# Reshaping a nanobody against a DUF6932 protein

The target is a DUF6932 family protein from Alphaproteobacteria, possibly a single domain of it. Its site combines helices, strands and loops, with many aromatic side chains.

Target sequence: MAIPQFNQHGLLPEGVHDCTFLEAQAFLCSNEHRSAIWARLQRFLDWAAAFPRPAAFLIDGSYVTDKPLPNDVDVIVDVTSCSTEQQKQWFAVWAEQHEFAKLTFSVDFYPFAIGLGSDFSAFFQYVRIEEALRRGIAPTVRKGILKVAR

Starting nanobody: DVQLVESGGGLVQAGGSLRVSCAASGRTFMIFAMGWFRQAPGKEREFVAAITSRRGRTYYADSVKGRFTISRDSAKNTVYLQMNSLKPEDTAVYYCAATVHPGRPNAGLPEQYNYWGQGTQVTVSS

The two are predicted to dock like this:
Amino acid sequence: MAIPQFNQHGLLPEGVHDCTFLEAQAFLCSNEHRSAIWARLQRFLDWAAAFPRPAAFLIDGSYVTDKPLPNDVDVIVDVTSCSTEQQKQWFAVWAEQHEFAKLTFSVDFYPFAIGLGSDFSAFFQYVRIEEALRRGIAPTVRKGILKVAR
Amino acid sequence: DVQLVESGGGLVQAGGSLRVSCAASGRTFMIFAMGWFRQAPGKEREFVAAITSRRGRTYYADSVKGRFTISRDSAKNTVYLQMNSLKPEDTAVYYCAATVHPGRPNAGLPEQYNYWGQGTQVTVSS
């Protein structure tokens, strides 16, 4: 699948955009700095392989914008398809090792499990107030995120 | 899934106190924060208070700071809102809400919350 171009505000168009790892890499690694962050993200994914396999990783935050020098990567670990015990394990990993991952890989990860009928798009497709002000847009403007299948 | 059930609403005189409770059940390990919103007739739902599950950080709307205290009992998966120095303008249906988003949510935006209770009526008479 092709990832859409950034819109006039430097954001992905609204929606959850399915992509492969290679497609995300090609899209996001537009400069040397971003490529270094991608390499750290790969090490995070290798580290995360020790834990139950999630259905997907979603990539969000300023890394998935036209910002040339983002500081980190926001990663949502979609554990919806995991067993309840595996979900508990992922939430325990987050509680114990979130800061380790942030310091080690520059990855700010969060486990997420959606109940039936829940709409998580309202959480991950909003623009934070500070970012909306910086870009000169209303904070009600929705942006896109990337969903990388495992 | 997560289910939220409020209790403790009622009628109270201005200047009085009331405590409302919200019990969470189901997959409560997913909850990263719980909070209270309120809605008076003809008005939009407004934020009251929130508390994070792990560190217990609290957030309050300006209109209730110093009068309302949010707290939780993690062993019972229950959140409380102690409401002191109640005013007639505090009259509303109080809704419990929970978010499963572990990031830095805007606690004041109702769209940041995944699960909602049925509400409990609080009426403050003059």

Numbering runs sequentially along each chain, without an antibody scheme. Edited residues are always the binder's, and the residues they touch are the target's. All structures and binding effects are computed, and none has been tested experimentally.

## CDR1 and the target's helices

Trial 1. What happens with proline in place of Arg27, which hydrogen-bonds to Gln87, and aspartate in place of Phe32, which packs against Phe91 and Trp94? Both sit in CDR1.

Prediction: The design is predicted to bind far worse, and no reliable complex emerges. Proline cannot donate that hydrogen bond, and a charge probably suits the aromatic patch poorly.

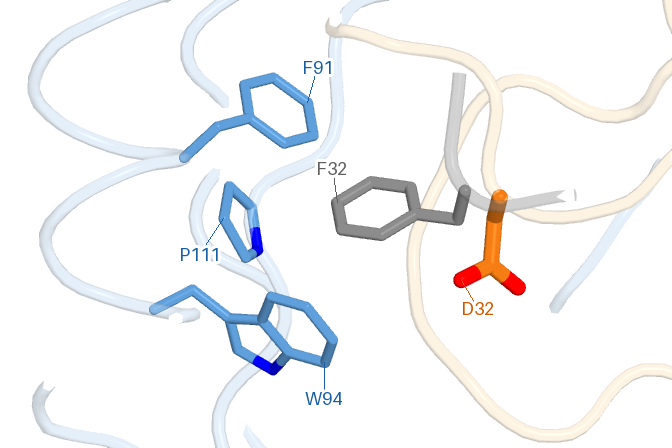
Aspartate in place of Phe32 near Phe91, Trp94 and Pro111, with the old side chain gray, the new one orange and target residues blue. In every panel, a dashed line is a polar contact in that particular model; only those that persist from model to model count as bonds in the text.

Trial 2. CDR1's Phe29 lies against Thr84, Gln87, Lys88 and Phe91, while CDR3's Gln112 meets Tyr126. What about serine in place of Phe29 and tryptophan in place of Gln112?

Prediction: Far worse binding is expected, with the binder's placement uncertain. Serine probably cannot cover the helical surface that the ring did, though tryptophan may share the blame.

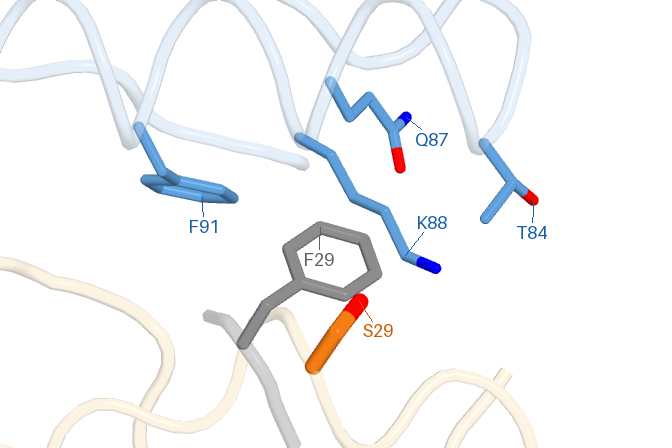
Serine in place of Phe29, with target Thr84, Gln87, Lys88 and Phe91.

Trial 3. Suppose we put isoleucine in place of Phe32, beside Phe91 and Trp94, and phenylalanine in place of CDR2's Arg54, which contacts Trp94 and Ala95 and hydrogen-bonds to the latter's backbone?

Prediction: This pair is predicted to bind worse and yields no trustworthy pose. Hydrophobicity alone seems insufficient: isoleucine lacks a flat ring, and phenylalanine cannot supply arginine's hydrogen bond.

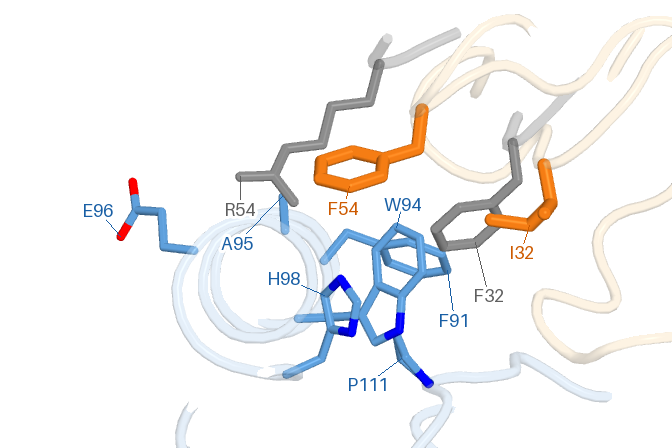
Phenylalanine in place of Arg54 and isoleucine in place of Phe32, with target Phe91, Trp94, Ala95 and His98.

## CDR3 and the flanking CDR contacts

Trial 4. In CDR3, Pro102 rests on Tyr110, while Leu109 has no steady partner. What follows from glycine in place of Pro102 and arginine in place of Leu109?

Prediction: The design is predicted to bind far better and becomes the running best. Gly102 only grazes Tyr110, which now packs with binder Phe32, and Arg109 brushes Tyr126, Ile129 and Pro139. Binder Arg54 loses its hydrogen bond. Glycine may let the loop settle while arginine extends its reach, but their contributions cannot be separated.

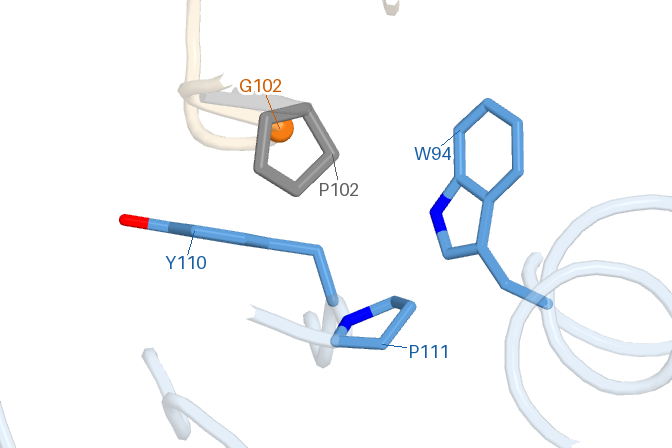
Glycine in place of Pro102, with target Trp94, Tyr110 and Pro111.

Trial 5. CDR2's Arg55 now forms a salt bridge with Glu99, and Arg109 lightly touches Tyr126, Ile129 and Pro139. How do methionine in place of Arg55 and histidine in place of Arg109 fare?

Prediction: Binding is predicted to be worse. His109 packs on Ile129, but Met55 finds no steady contact. The lost salt bridge or histidine's shorter reach could be responsible.

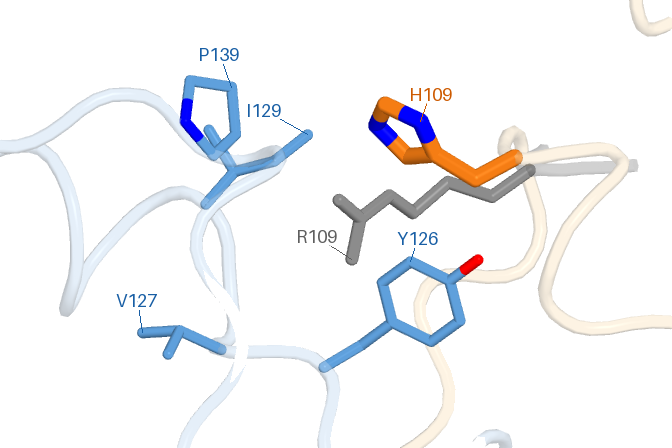
Histidine in place of Arg109, with target Tyr126, Val127, Ile129 and Pro139.

Trial 6. Phe32 now nestles among Phe91, Trp94, Tyr110 and Pro111, while Gln112 skims Phe123 and Tyr126. What of leucine in place of Phe32 and methionine in place of Gln112?

Prediction: The result is predicted to bind far worse. Met112 packs against both its neighbors, but Leu32 keeps only Trp94, and binder Arg55 loses its salt bridge. Leucine apparently cannot span the aromatic cluster.

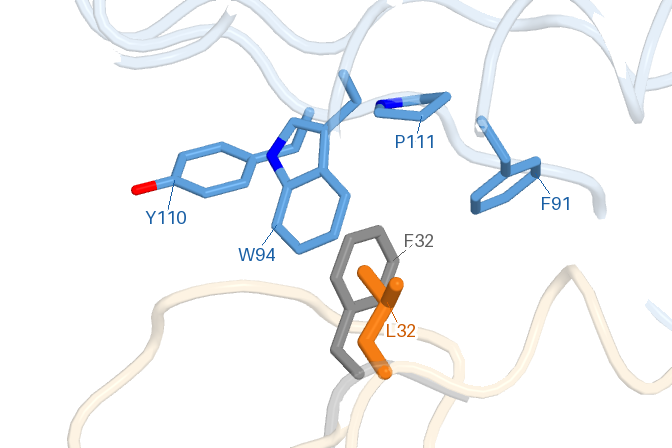
Leucine in place of Phe32, with target Phe91, Trp94, Tyr110 and Pro111.

Trial 7. In CDR3, Asn106 has no stable contact and Glu111 lies against Tyr126. What do aspartate in place of Asn106 and methionine in place of Glu111 bring?

Prediction: Better binding is expected, and both edits join the running best. Asp106 packs on Arg128 and Ile129 and hydrogen-bonds to the Ile129 backbone, while Met111 retains Tyr126. Binder Arg104 and Arg109 gain hydrogen bonds to Arg128 and Val127, respectively, although Arg55 loses its salt bridge. Aspartate plausibly anchors CDR3 on this positively charged loop, and methionine may suit the tyrosine ring better than a charge does.

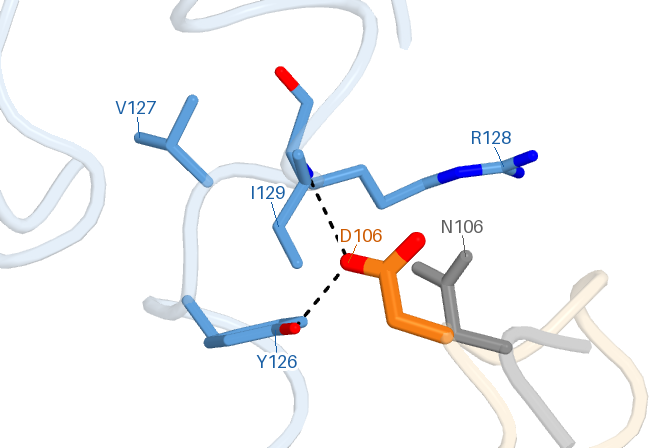
Aspartate in place of Asn106, with target Tyr126, Val127, Arg128 and Ile129.

Trial 8. What about lysine in place of Arg54, which leans on Trp94, and arginine in place of CDR3's Tyr115, which just reaches Ile114?

Prediction: This design is predicted to bind worse. Lys54 adds packing and a hydrogen bond with Ala95, Arg115 forms a salt bridge with Asp119, and binder Thr99 meets Phe123. However, binder Met30, Phe32 and Asp106 lose their packing on Ile114, Tyr110 and Ile129, respectively, which may outweigh those gains.

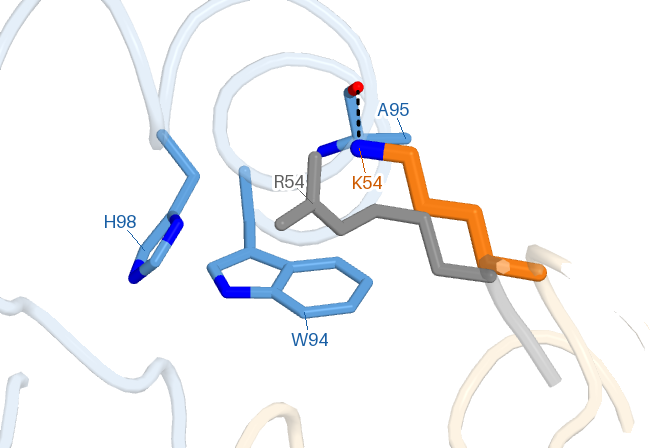
Lysine in place of Arg54, with target Trp94, Ala95 and His98.

## The aromatic cluster and the Arg128 loop

Trial 9. Phe32 fills the space by Phe91, Trp94, Tyr110 and Pro111, and Gly102 grazes Tyr110. What happens with isoleucine in place of Phe32 and leucine in place of Gly102?

Prediction: The pair is predicted to bind far worse, without a dependable pose. Isoleucine may underfill the cluster, and leucine may restrict or crowd CDR3.

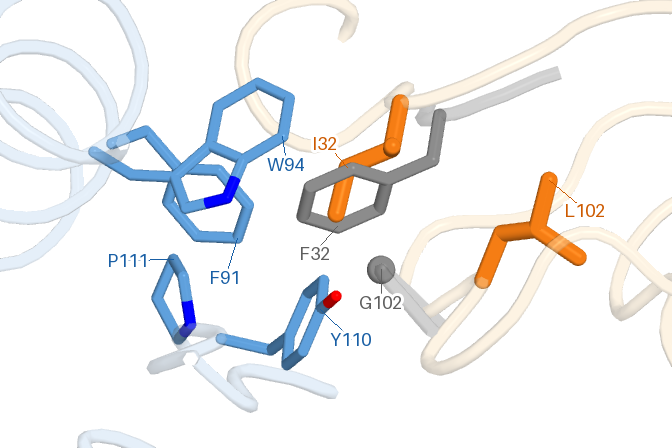
Isoleucine in place of Phe32 and leucine in place of Gly102, with target Phe91, Trp94, Tyr110 and Pro111.

Trial 10. Arg109 now hydrogen-bonds to the backbones of Val127 and Pro139 and packs on Ile129. What of glutamate in place of Arg109, with leucine in place of Phe29, which covers Thr84, Gln87, Lys88 and Phe91?

Prediction: Far worse binding is expected, and the model cannot place the binder reliably. Glutamate cannot donate hydrogen bonds to backbone carbonyls, and leucine probably covers less of the helix.

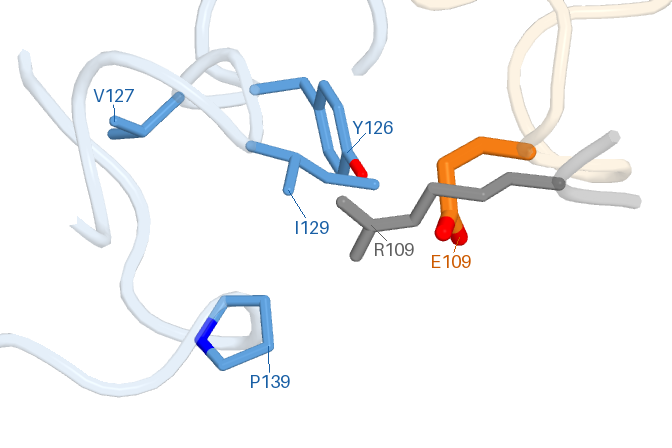
Glutamate in place of Arg109, with target Tyr126, Val127, Ile129 and Pro139.

Trial 11. CDR3's Arg104 packs on Arg128 and hydrogen-bonds to it through the binder's backbone, despite their like charges. Asp106 holds Arg128 and Ile129. What follows from alanine in place of Arg104 and tryptophan in place of Asp106?

Prediction: The design is predicted to bind far worse. Neither new residue keeps a steady contact. Binder Arg109 lets go of Val127 and Met30 of Ile114, although Arg55 regains Glu99. Any relief from repulsion seems small beside the lost grip on this loop.

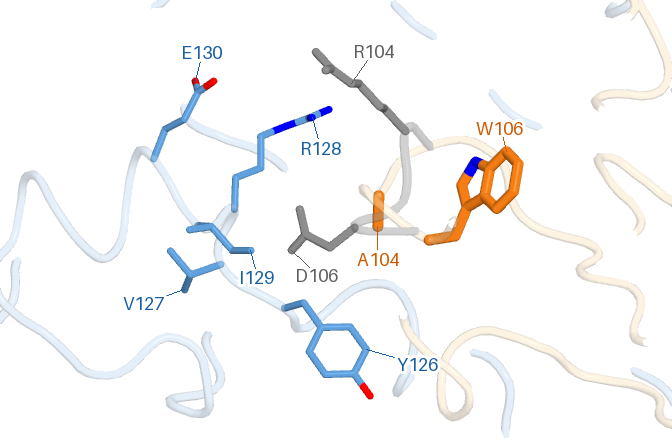
Tryptophan in place of Asp106 and alanine in place of Arg104, with target Val127, Arg128, Ile129 and Glu130.

Trial 12. How does CDR1 respond to leucine in place of Phe29, along the helix from Thr84 to Phe91, and tryptophan in place of Phe32, within the aromatic cluster?

Prediction: Binding is predicted to be far worse, and the pose is unresolved. Tryptophan may be too large, but leucine at position 29 also accompanied the drop in trial 10 and could explain this one.

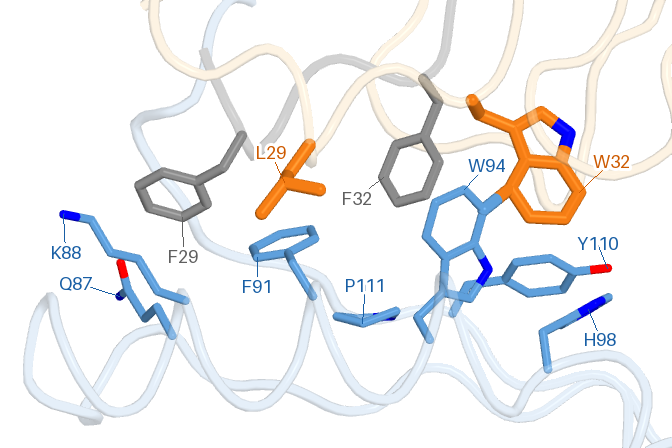
Tryptophan in place of Phe32 and leucine in place of Phe29, with target Gln87, Lys88, Phe91, Trp94 and Tyr110.

## Around the target's Phe123

Trial 13. In CDR3, His101 sits against Phe123 and Phe124, while Pro110 has no lasting contact. What about valine in place of His101 and glutamate in place of Pro110?

Prediction: This pair is predicted to bind better and is carried forward as the running best. Val101 keeps both rings and adds Phe112, whereas Glu110 makes no steady contact. Binder Arg104 gains a salt bridge with Asp60 and Pro105 settles on Arg128, which loses the hydrogen bond from Arg104 and the packing from Asp106. Nonpolar valine probably suits the phenylalanine pocket, though replacing proline may also reshape the loop.

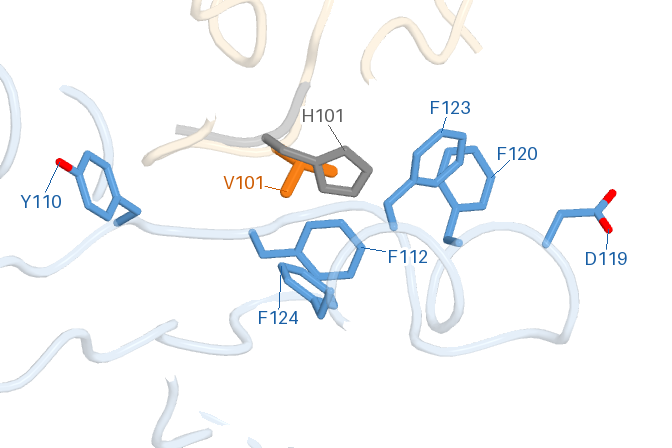
Valine in place of His101, with target Phe112, Phe120, Phe123 and Phe124.

Trial 14. CDR1's Met30 stretches across Phe91, Ala113 and Ile114, and Asp106 hydrogen-bonds to and packs on Ile129. What do isoleucine in place of Met30 and tyrosine in place of Asp106 do?

Prediction: Worse binding is expected. Ile30 keeps only Phe91 and Tyr106 has no steady partner, though binder Arg27 gains a hydrogen bond to the Ala113 backbone. Methionine's reach and aspartate's carboxylate may both matter.

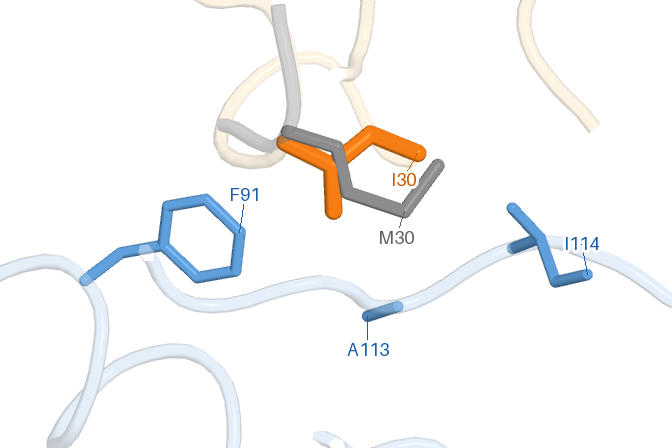
Isoleucine in place of Met30, with target Phe91, Ala113 and Ile114.

Trial 15. What happens with methionine in place of Gly102, which skims Tyr110, and isoleucine in place of Met111, which rests on Tyr126?

Prediction: The design is predicted to bind far worse. The edited positions keep the same contacts, so these do not explain the drop. Elsewhere, binder Met30 loses Ile114, Phe32 loses Tyr110 and Val101 loses Phe112, suggesting a shifted fit.

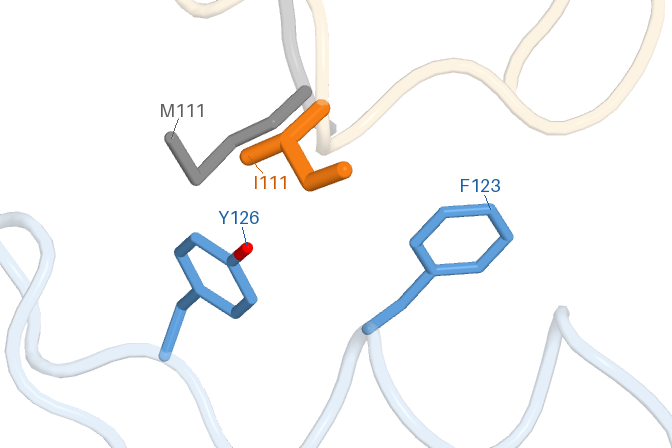
Isoleucine in place of Met111, with target Phe123 and Tyr126.

Trial 16. At the base of CDR3, Asn114 contacts Phe120 and Phe123, and Tyr115 now packs on Phe120. What of aspartate in place of Asn114 and valine in place of Tyr115?

Prediction: Binding is predicted to be far worse. Asp114 keeps only Phe123, Val115 has no steady contact, and binder Phe32 loses Tyr110. A charge and a shorter side chain probably suit these rings poorly.

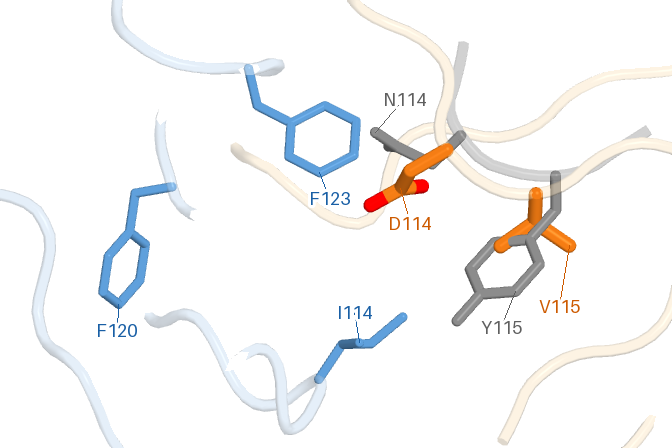
Aspartate in place of Asn114 and valine in place of Tyr115, with target Ile114, Phe120 and Phe123.

Trial 17. Val101 touches Phe112, Phe123 and Phe124, and Gly102 grazes Tyr110. How do alanine in place of Val101 and arginine in place of Gly102 fare?

Prediction: They are predicted to bind far worse. Ala101 keeps all its partners, while Arg102 packs on Phe123 and brings positive charge near Arg128. Binder Arg104 trades the Asp60 salt bridge for a hydrogen bond to Arg128, and Asp106 gains a salt bridge there, but Met30 and Pro105 lose packing. Crowding, repulsion or a less filled pocket may be to blame.

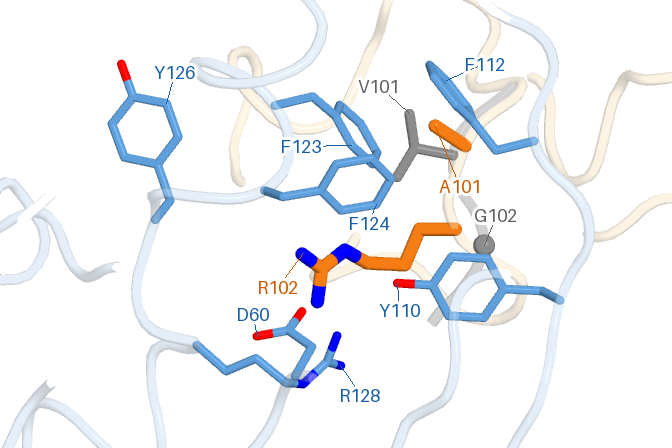
Alanine in place of Val101 and arginine in place of Gly102, with target Asp60, Phe112, Phe123, Phe124 and Arg128.

## What the target asks of a binder

The overall best comes from trial 13. It carries Val101, Gly102, Asp106, Arg109, Glu110 and Met111, all in CDR3, and is predicted to bind far better than the starting nanobody, with a confidently modeled interface.

Final sequence: DVQLVESGGGLVQAGGSLRVSCAASGRTFMIFAMGWFRQAPGKEREFVAAITSRRGRTYYADSVKGRFTISRDSAKNTVYLQMNSLKPEDTAVYYCAATVVGGRPDAGREMQYNYWGQGTQVTVSS

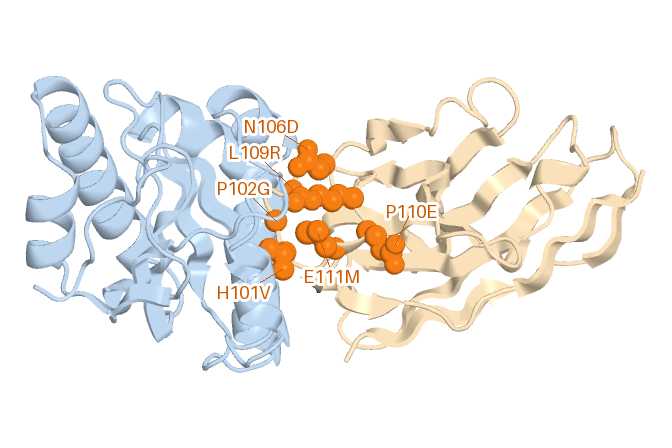
The whole final complex, with the target pale blue, the binder pale orange and side chains that differ from the start as orange spheres.

Because edits came in pairs, each single preference is an inference. In CDR1, the predictions favor phenylalanine at binder positions 29 and 32, against the target's helix and aromatic cluster, with a long, flexible Met30 between them.

In CDR3, they favor compact, nonpolar Val101 among the target's phenylalanines, and glycine at 102. On the target's Arg128 loop, they favor Asp106 and Arg109, whose side chains hydrogen-bond to its backbone, with Arg104 pairing with target Asp60. Neutral Met111, Asn114 and Tyr115 cover the target's Tyr126, Phe123 and Phe120.

The predictions argue against replacing either CDR1 phenylalanine, adding bulk at 102, putting large rings at 106 or reversing the charge at 109. They also discourage gaining a salt bridge at the expense of established packing.